Client: The target is UPF0122 protein Selsp_1448, from Selenomonadaceae.

Target sequence: MLERLFHLAELFDMYGMLLTEKQRRCLELHLFGDFSLAEVGEAVGVSRQAAYDIIHRSEQALEGYEEKLGLLRRLAKEHEELAAIGEAIRKLRTEENDAAIEAVLQRISRLLGAQREVQHDF

Starting nanobody sequence: QLQLVESGGGLVQAGGSMRLSCAASGTISPYWMGWHRQAPGKQRELVAKIYEDVAAYDDSVKGRFTISRDNTKNTVYLQMNSLKVEDTAVYYCAASSYRLGGETYWGQGTQVTVSS

Modelled complex:
């Protein structure tokens, strides 16, 4: 349950702009606003059954986009690789190369930070 | 880390009205915001929630309570009308971000006491 919600949230952040406005709205309210199907239907002006169908199809569409494009998997793999490269570079540090190592680590840190910018903590 | 501070609680006669406020330390616009309450010896329960401009309510307060938000002031409100003794509880403001692992931030709570 909770793992699926987090997975759908990642898919929505990656691919939500590919959904119709109605699909996005229904999915946002139900998954992220914790609104019941009846409440979603009332807010969007459709029946409970229509809200269910829209949400179900929207979830399937998001899953299908990741299946075909794999952008989340690629981002996760790139994050792992950058972290591993950073760790390996730290082990090469010496007095003679300290400045160069620090410059590389800063660039890796910026790339890892850019991947986290999609997530906001207010 | 978002910090939430409730205010506006106190003692009120049954049938009266009260408005609770929840001030946030940062921007609330992307958050799911809610009011929960906990009566002595009972579990905390969701009373009202709002996401963007859509609100929903527990059946026990529908028609009597109104949740609203002012994103320019980073504040959420709970207008409580036709108060009943059963509404007596500590009221908590909550914020949840589904994009940040579903973490929920809680206020300290404000006491609402409805006397007969």
């Amino acid at each position: 349950m909770l793992e699926r919600l987090f997975h759908l949230a990642e898919l929505f952040d990656m691919y939500g702009m590919l959904l119709t406005e109605k699909q996005r709205r229904c999915l946002e309210l139900h998954l992220f606003g914790d609104f019941s199907l009846a409440e979603v239907g009332e807010a969007v002006g459709v029946s409970r059954q229509a809200a269910y169908d829209i949400i179900h199809r929207s979830e399937q569409a998001l899953e299908g986009y990741e299946e075909k494009l794999g952008l989340l998997r690629r981002l996760a793999k790139e994050h792992e690789e950058l972290a591993a490269i950073g760790e390996a570079i730290r082990k090469l540090r010496t007095e003679e190369n300290d400045a160069a190592i620090e410059a590389v680590l800063q660039r890796i840190s910026r790339l890892l930070g850019a991947q986290r910018e999609v997530q906001h903590d207010f | 880390q978002l910090q939430l501070v409730e205010s506006g609680g106190g003692l009120v006669q049954a049938g009266g009205s009260m408005r609770l406020s929840c001030a946030a330390s940062g921007t609330i616009s992307p958050y799911w915001m809610g009011w929960h309450r906990q009566a002595p010896g009972k579990q905390r329960e969701l009373v009202a929630k709002i996401y963007e401009d859509v609100a929903a309510y527990d059946d026990s307060v529908k028609g009597r309570f109104t949740i609203s938000r002012d994103n320019t002031k980073n504040t959420v409100y709970l207008q409580m009308n036709s108060l009943k003794v059963e509404d007596t509880a500590v009221y908590y403001c909550a914020a949840s971000s589904y994009r940040l692992g579903g973490e929920t931030y809680w206020g300290q709570g404000t006491q609402v006491t409805v006397s007969s």

Consultant: All structures and binding effects here are computed estimates, untested by experiment.

Client: Numbering sequentially along each chain, binder D53 and R99 form salt bridges with target R25 and D13, respectively. What would you expect from D53L/R99K?

Consultant: Expect weaker binding, likely. The model finds no reliable placement for this binder. Leucine cannot pair with R25, and lysine may replace arginine poorly, but the two effects cannot be separated. The starting design remains the current lead.

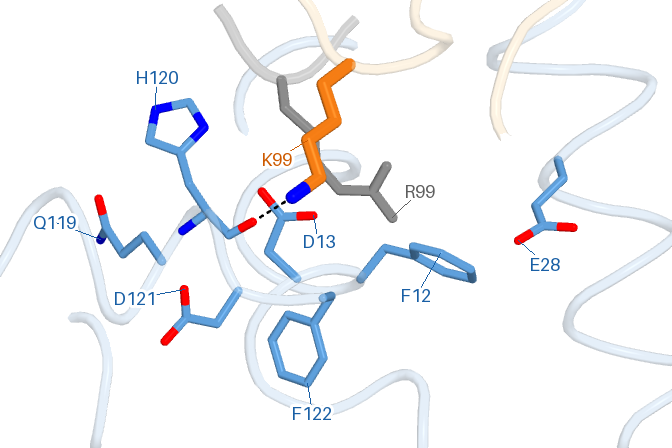
R99K is shown near target D13, E28 and H120, with the old side chain gray, the new one orange and target residues blue. Each close-up shows one of several predicted models, with close polar atoms joined by dashes; the text goes by what most predictions agree on, which may be fewer bonds.

Client: Binder T27 and Y105 have no steady contact with the target. Is T27E/Y105V an upgrade?

Consultant: No, more of a predicted sidegrade, so neither edit stays. Both new residues also lack steady contacts, which probably explains it, despite some shifts elsewhere.

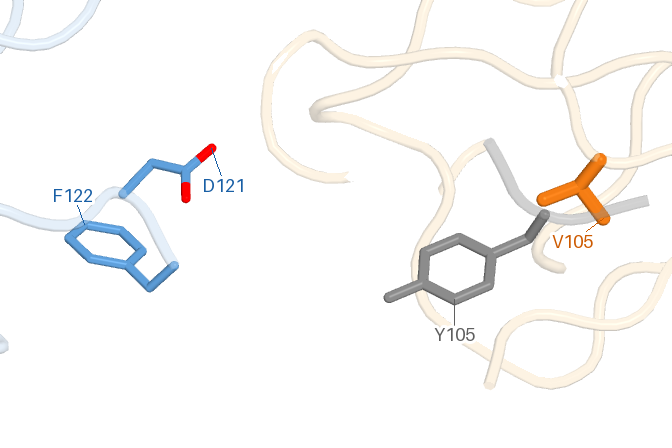
Y105V is shown with target D121 and F122.

Client: Could D53E, at the binder's salt bridge to target R25, give a tighter hold?

Consultant: No, the predicted hold stays similar. Glutamate keeps the bridge, suggesting that either length of acidic side chain can serve. The current lead keeps D53.

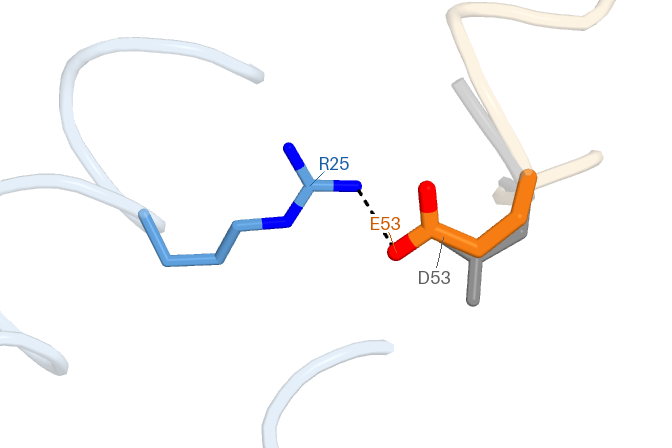
D53E is shown with target R25.

Client: Binder L100, in CDR3, rests against target H120. What would you expect from L100Q?

Consultant: Expect roughly unchanged binding. Glutamine finds no lasting partner, so the leucine's contact probably contributes little. The edit is not carried forward.

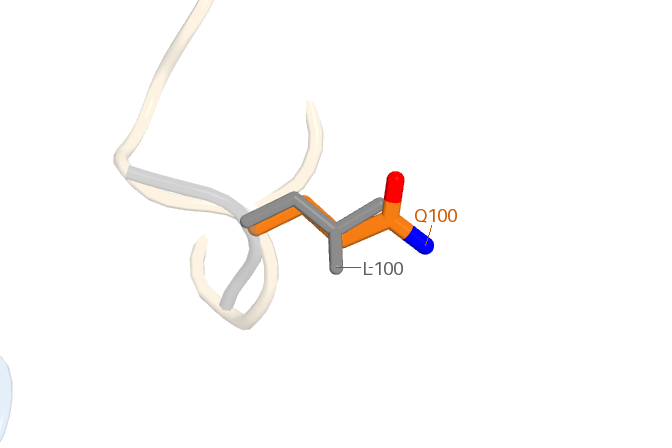
L100Q is shown with the old binder laid onto the new pose and no target residue close enough to draw.

Client: Binder A56 lies against target F35 and E39, and binder L100 against target H120. Is A56G/L100V an upgrade?

Consultant: No, a sidegrade in the model, and the current lead stands. Both smaller residues only graze their old partners, so those contacts appear dispensable.

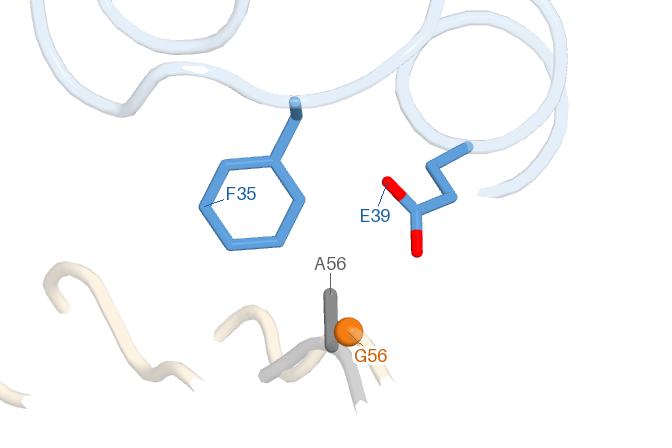
A56G is shown with target F35 and E39.

Client: Binder Y31, in CDR1, has no steady target contact. Could Y31D give a tighter hold?

Consultant: Yes, a tighter predicted hold, making this the current lead. The aspartate settles against target F32, and binder Y51 gains a hydrogen bond to target E28. No salt bridge appears at position 31, so the benefit may come from a smaller side chain fitting better.

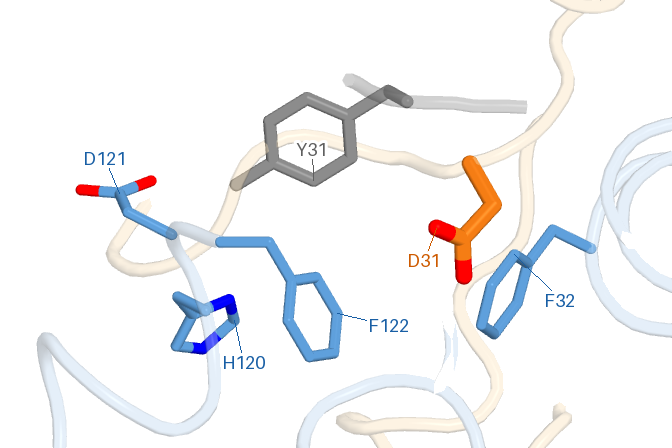
Y31D is shown with target F32, H120, D121 and F122.

Client: Binder D31 now touches target F32, while binder E52 pairs with target R25 but sits near the like charge of target E28. What would you expect from D31Y/E52R?

Consultant: Expect weaker binding, likely, so both are dropped. The arginine bridges to E28 instead of R25, but the restored tyrosine loses F32, and binder Y51 loses its hydrogen bond. Undoing Y31D could explain the decline, leaving the arginine's own effect uncertain.

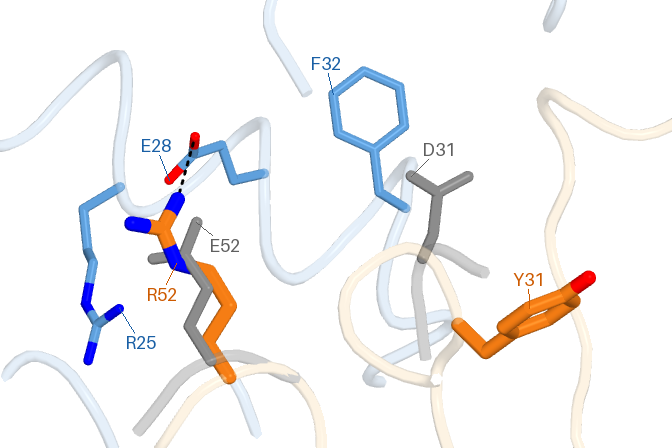
D31Y/E52R is shown with target R25, E28 and F32.

Client: Is D31E, lengthening the binder residue beside target F32, an upgrade?

Consultant: No, more of a computed sidegrade, and D31 stays. Glutamate still meets F32, so either acid seems to suit the spot. Binder Y51 loses its hydrogen bond to target E28 here too, which cautions against crediting that bond alone for the earlier gain.

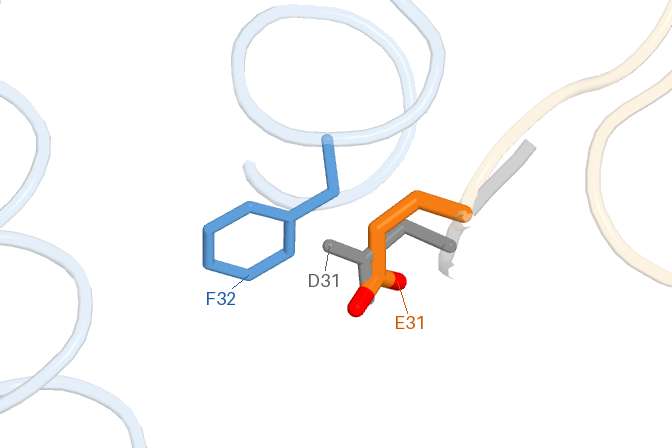
D31E is shown with target F32.

Client: Binder W32 leans on target G33, and binder D53 pairs with target R25. Could W32H/D53W give a tighter hold?

Consultant: No, a looser predicted hold, and the current lead is unchanged. Histidine keeps the G33 contact and adds a hydrogen bond to the backbone of target F32, but the new tryptophan only brushes R25. The lost salt bridge is a plausible cause, though shrinking binder residue 32 may also cost something.

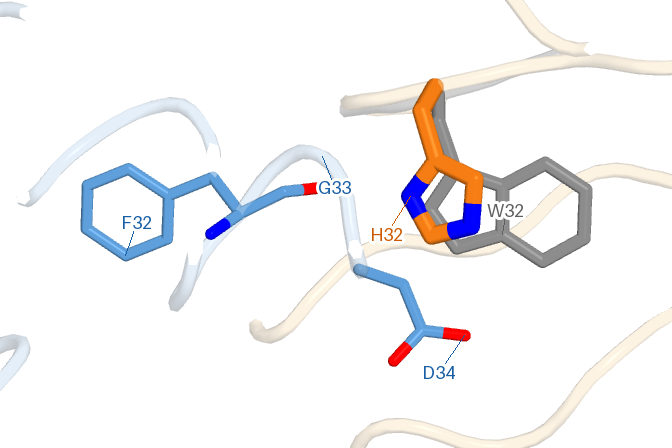
W32H is shown with target F32, G33 and D34.

Client: Binder K49, in CDR2, hydrogen-bonds to the backbone of target D34, and both it and binder A56 touch target F35. What would you expect from K49H/A56Q?

Consultant: Expect weaker binding, likely, so neither edit is kept. Both new residues touch F35, and glutamine adds a hydrogen bond to the backbone of target E39. However, the bond to D34 disappears, as does binder Y51's bond to target E28. Histidine may lack the reach that lysine supplies.

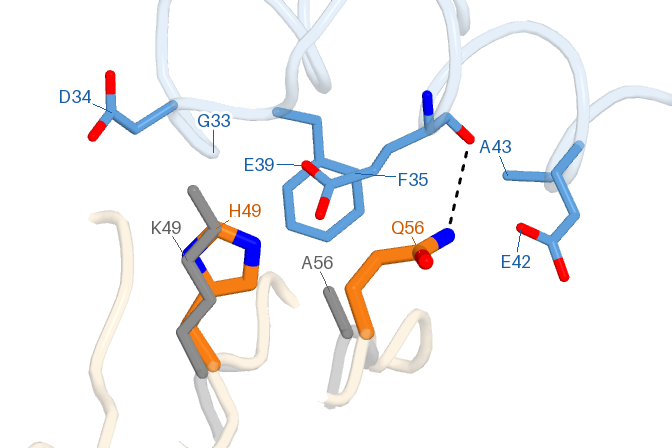
K49H/A56Q is shown with target D34, F35 and E39.

Client: Is K49Y alone an upgrade, given that lysine's contacts with target D34 and F35?

Consultant: No, a large predicted downgrade, and K49 stays. No dependable bound arrangement emerges, so new contacts cannot be assigned. A bulky, rigid ring is probably a poor substitute for a flexible chain offering its charged tip to a backbone carbonyl.

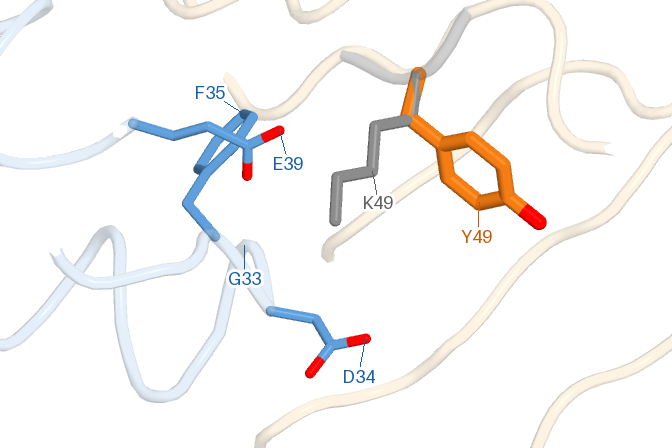
K49Y is laid onto the earlier design's pose beside target G33, D34, F35 and E39.

Client: Could W32Q/D53F give a tighter hold, replacing the binder's contact with target G33 and its bridge to target R25?

Consultant: No, the modelled hold is looser, so the pair is set aside. Glutamine touches G33 and hydrogen-bonds to its backbone, but phenylalanine has no steady partner. Binder E52 also loses its bridge to R25. Leaving that arginine without either acid probably hurts, although the two edits are not isolated.

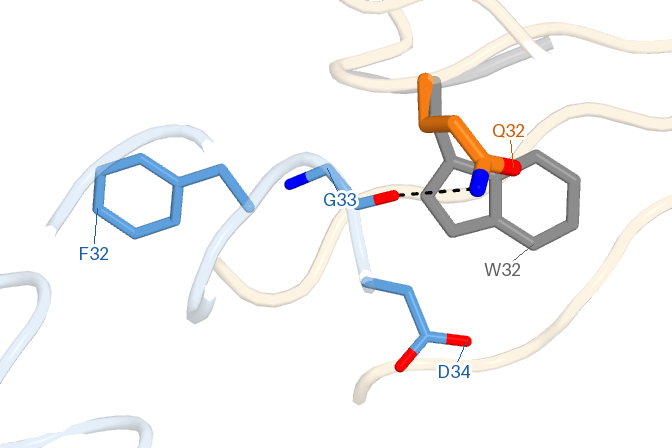
W32Q is shown with target F32, G33 and D34.

Client: What would you expect from K49N, where the binder's lysine reaches target F35 and the backbone of target D34?

Consultant: Expect weaker binding, likely, so the lysine remains. Asparagine still touches F35 but bonds to the backbone of target G33 instead. Together with histidine and tyrosine, this suggests that the site favors lysine's length, its positive charge, or both.

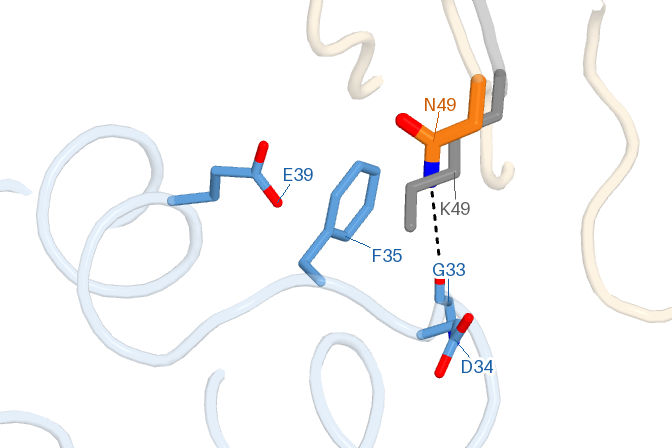
K49N is shown with target G33, D34, F35 and E39.

Client: Binder I28 has no steady target contact, and binder A56 touches target F35. Is I28V/A56K an upgrade?

Consultant: Yes, a predicted upgrade, and both edits enter the current lead. Valine makes no steady contact either, while the new lysine lies along target F35 and E39 and forms a salt bridge with E39. Binder K49 also gains a hydrogen bond to the backbone of target G33. The added charge pair is the likeliest explanation, but a contribution from I28V cannot be excluded.

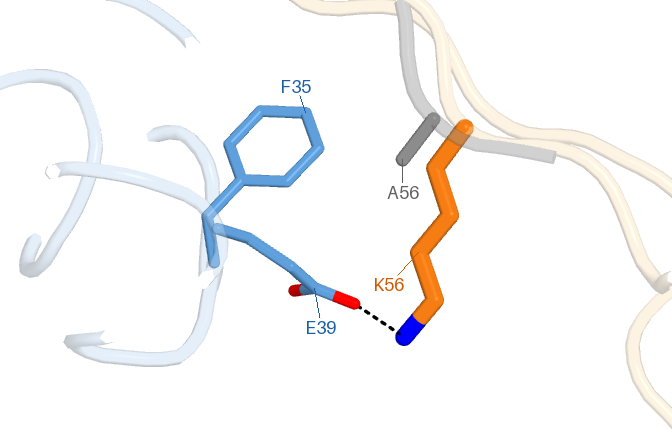
A56K is shown with target F35 and E39.

Client: Binder W32 touches target G33. Binder Y98 sits against target A9 and F32 and hydrogen-bonds to target D13. Could W32A/Y98R give a tighter hold?

Consultant: No, a looser hold is predicted, and the current lead stands. Arginine keeps A9 and F32, adds target F12 and forms a salt bridge with D13. Alanine, however, loses G33 and only skims target F32, which binder D31 no longer touches. Losing CDR1 contact may outweigh the new bridge, or arginine may suit this largely nonpolar patch poorly.

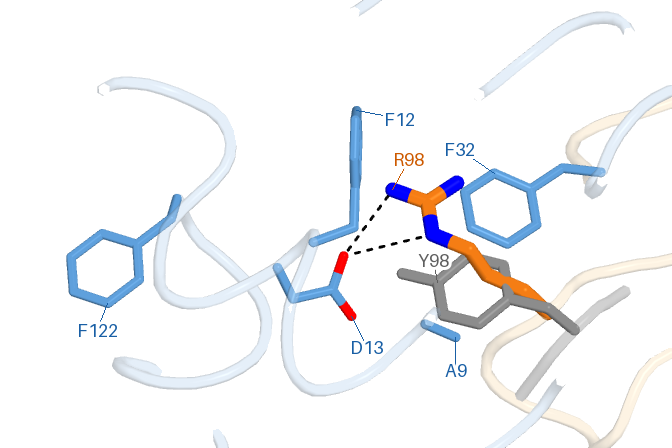
Y98R is shown with target A9, F12, D13 and F32.

Client: Binder E52 pairs with target R25 close to target E28, and binder Y98 contacts target A9, D13 and F32. What would you expect from E52L/Y98I?

Consultant: Expect stronger binding, probably, and this becomes the current lead. Leucine gives up the salt bridge and rests against E28, presumably relieving repulsion between the two acids, while binder D53 still pairs with R25. Isoleucine trades the hydrogen bond for a hydrophobic cluster of target L5, F6, L31 and F32, and binder R99 also gains contact with F32. Both edits make chemical sense, but neither can take the credit alone.

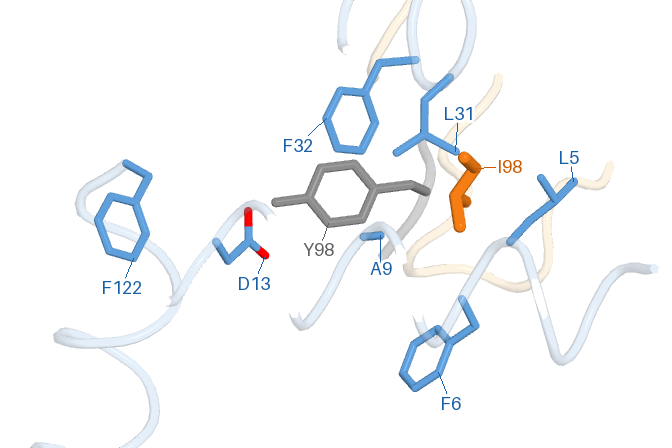
Y98I is shown with target L5, F6, L31 and F32.

Client: Which design is best overall?

Consultant: The current lead, carrying I28V/Y31D/E52L/A56K/Y98I. It is predicted to bind far better than the start, with a confidently modelled interface.

Final sequence: QLQLVESGGGLVQAGGSMRLSCAASGTVSPDWMGWHRQAPGKQRELVAKIYLDVAKYDDSVKGRFTISRDNTKNTVYLQMNSLKVEDTAVYYCAASSIRLGGETYWGQGTQVTVSS

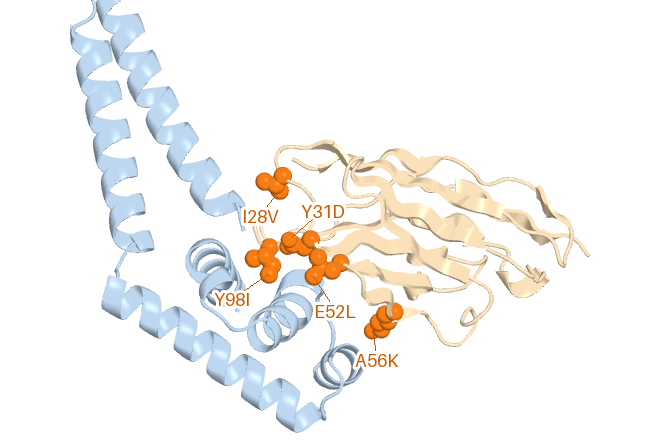
The whole final complex shows the target in pale blue, the binder in pale orange and the side chains changed from the start as orange spheres.

Client: What does this target want from a binder?

Consultant: The predictions favor a CDR2 that covers the target's D34 and F35 loop and the neighboring helical residues. Binder K49 supplies a long, positive hydrogen-bond donor to the target backbone, while binder Y51 and V54 provide aromatic and aliphatic contact with target L29 and F35. Complementary charges flank them: an acid at binder 53 for target R25, and lysine at binder 56 for target E39.

The favored design also has an acid at binder 31 beside target F32, tryptophan at binder 32 over target G33, and neutral leucine at binder 52 beside target E28. In CDR3, binder I98 meets the hydrophobic patch and binder R99 pairs with target D13. Binder positions 27, 100 and 105 seem tolerant of the edits tried.

The predictions most clearly discourage replacing binder K49. Paired edits also argue against hydrophobic residues at binder 53 and against shrinking binder W32, even when a new hydrogen bond or salt bridge appears in exchange.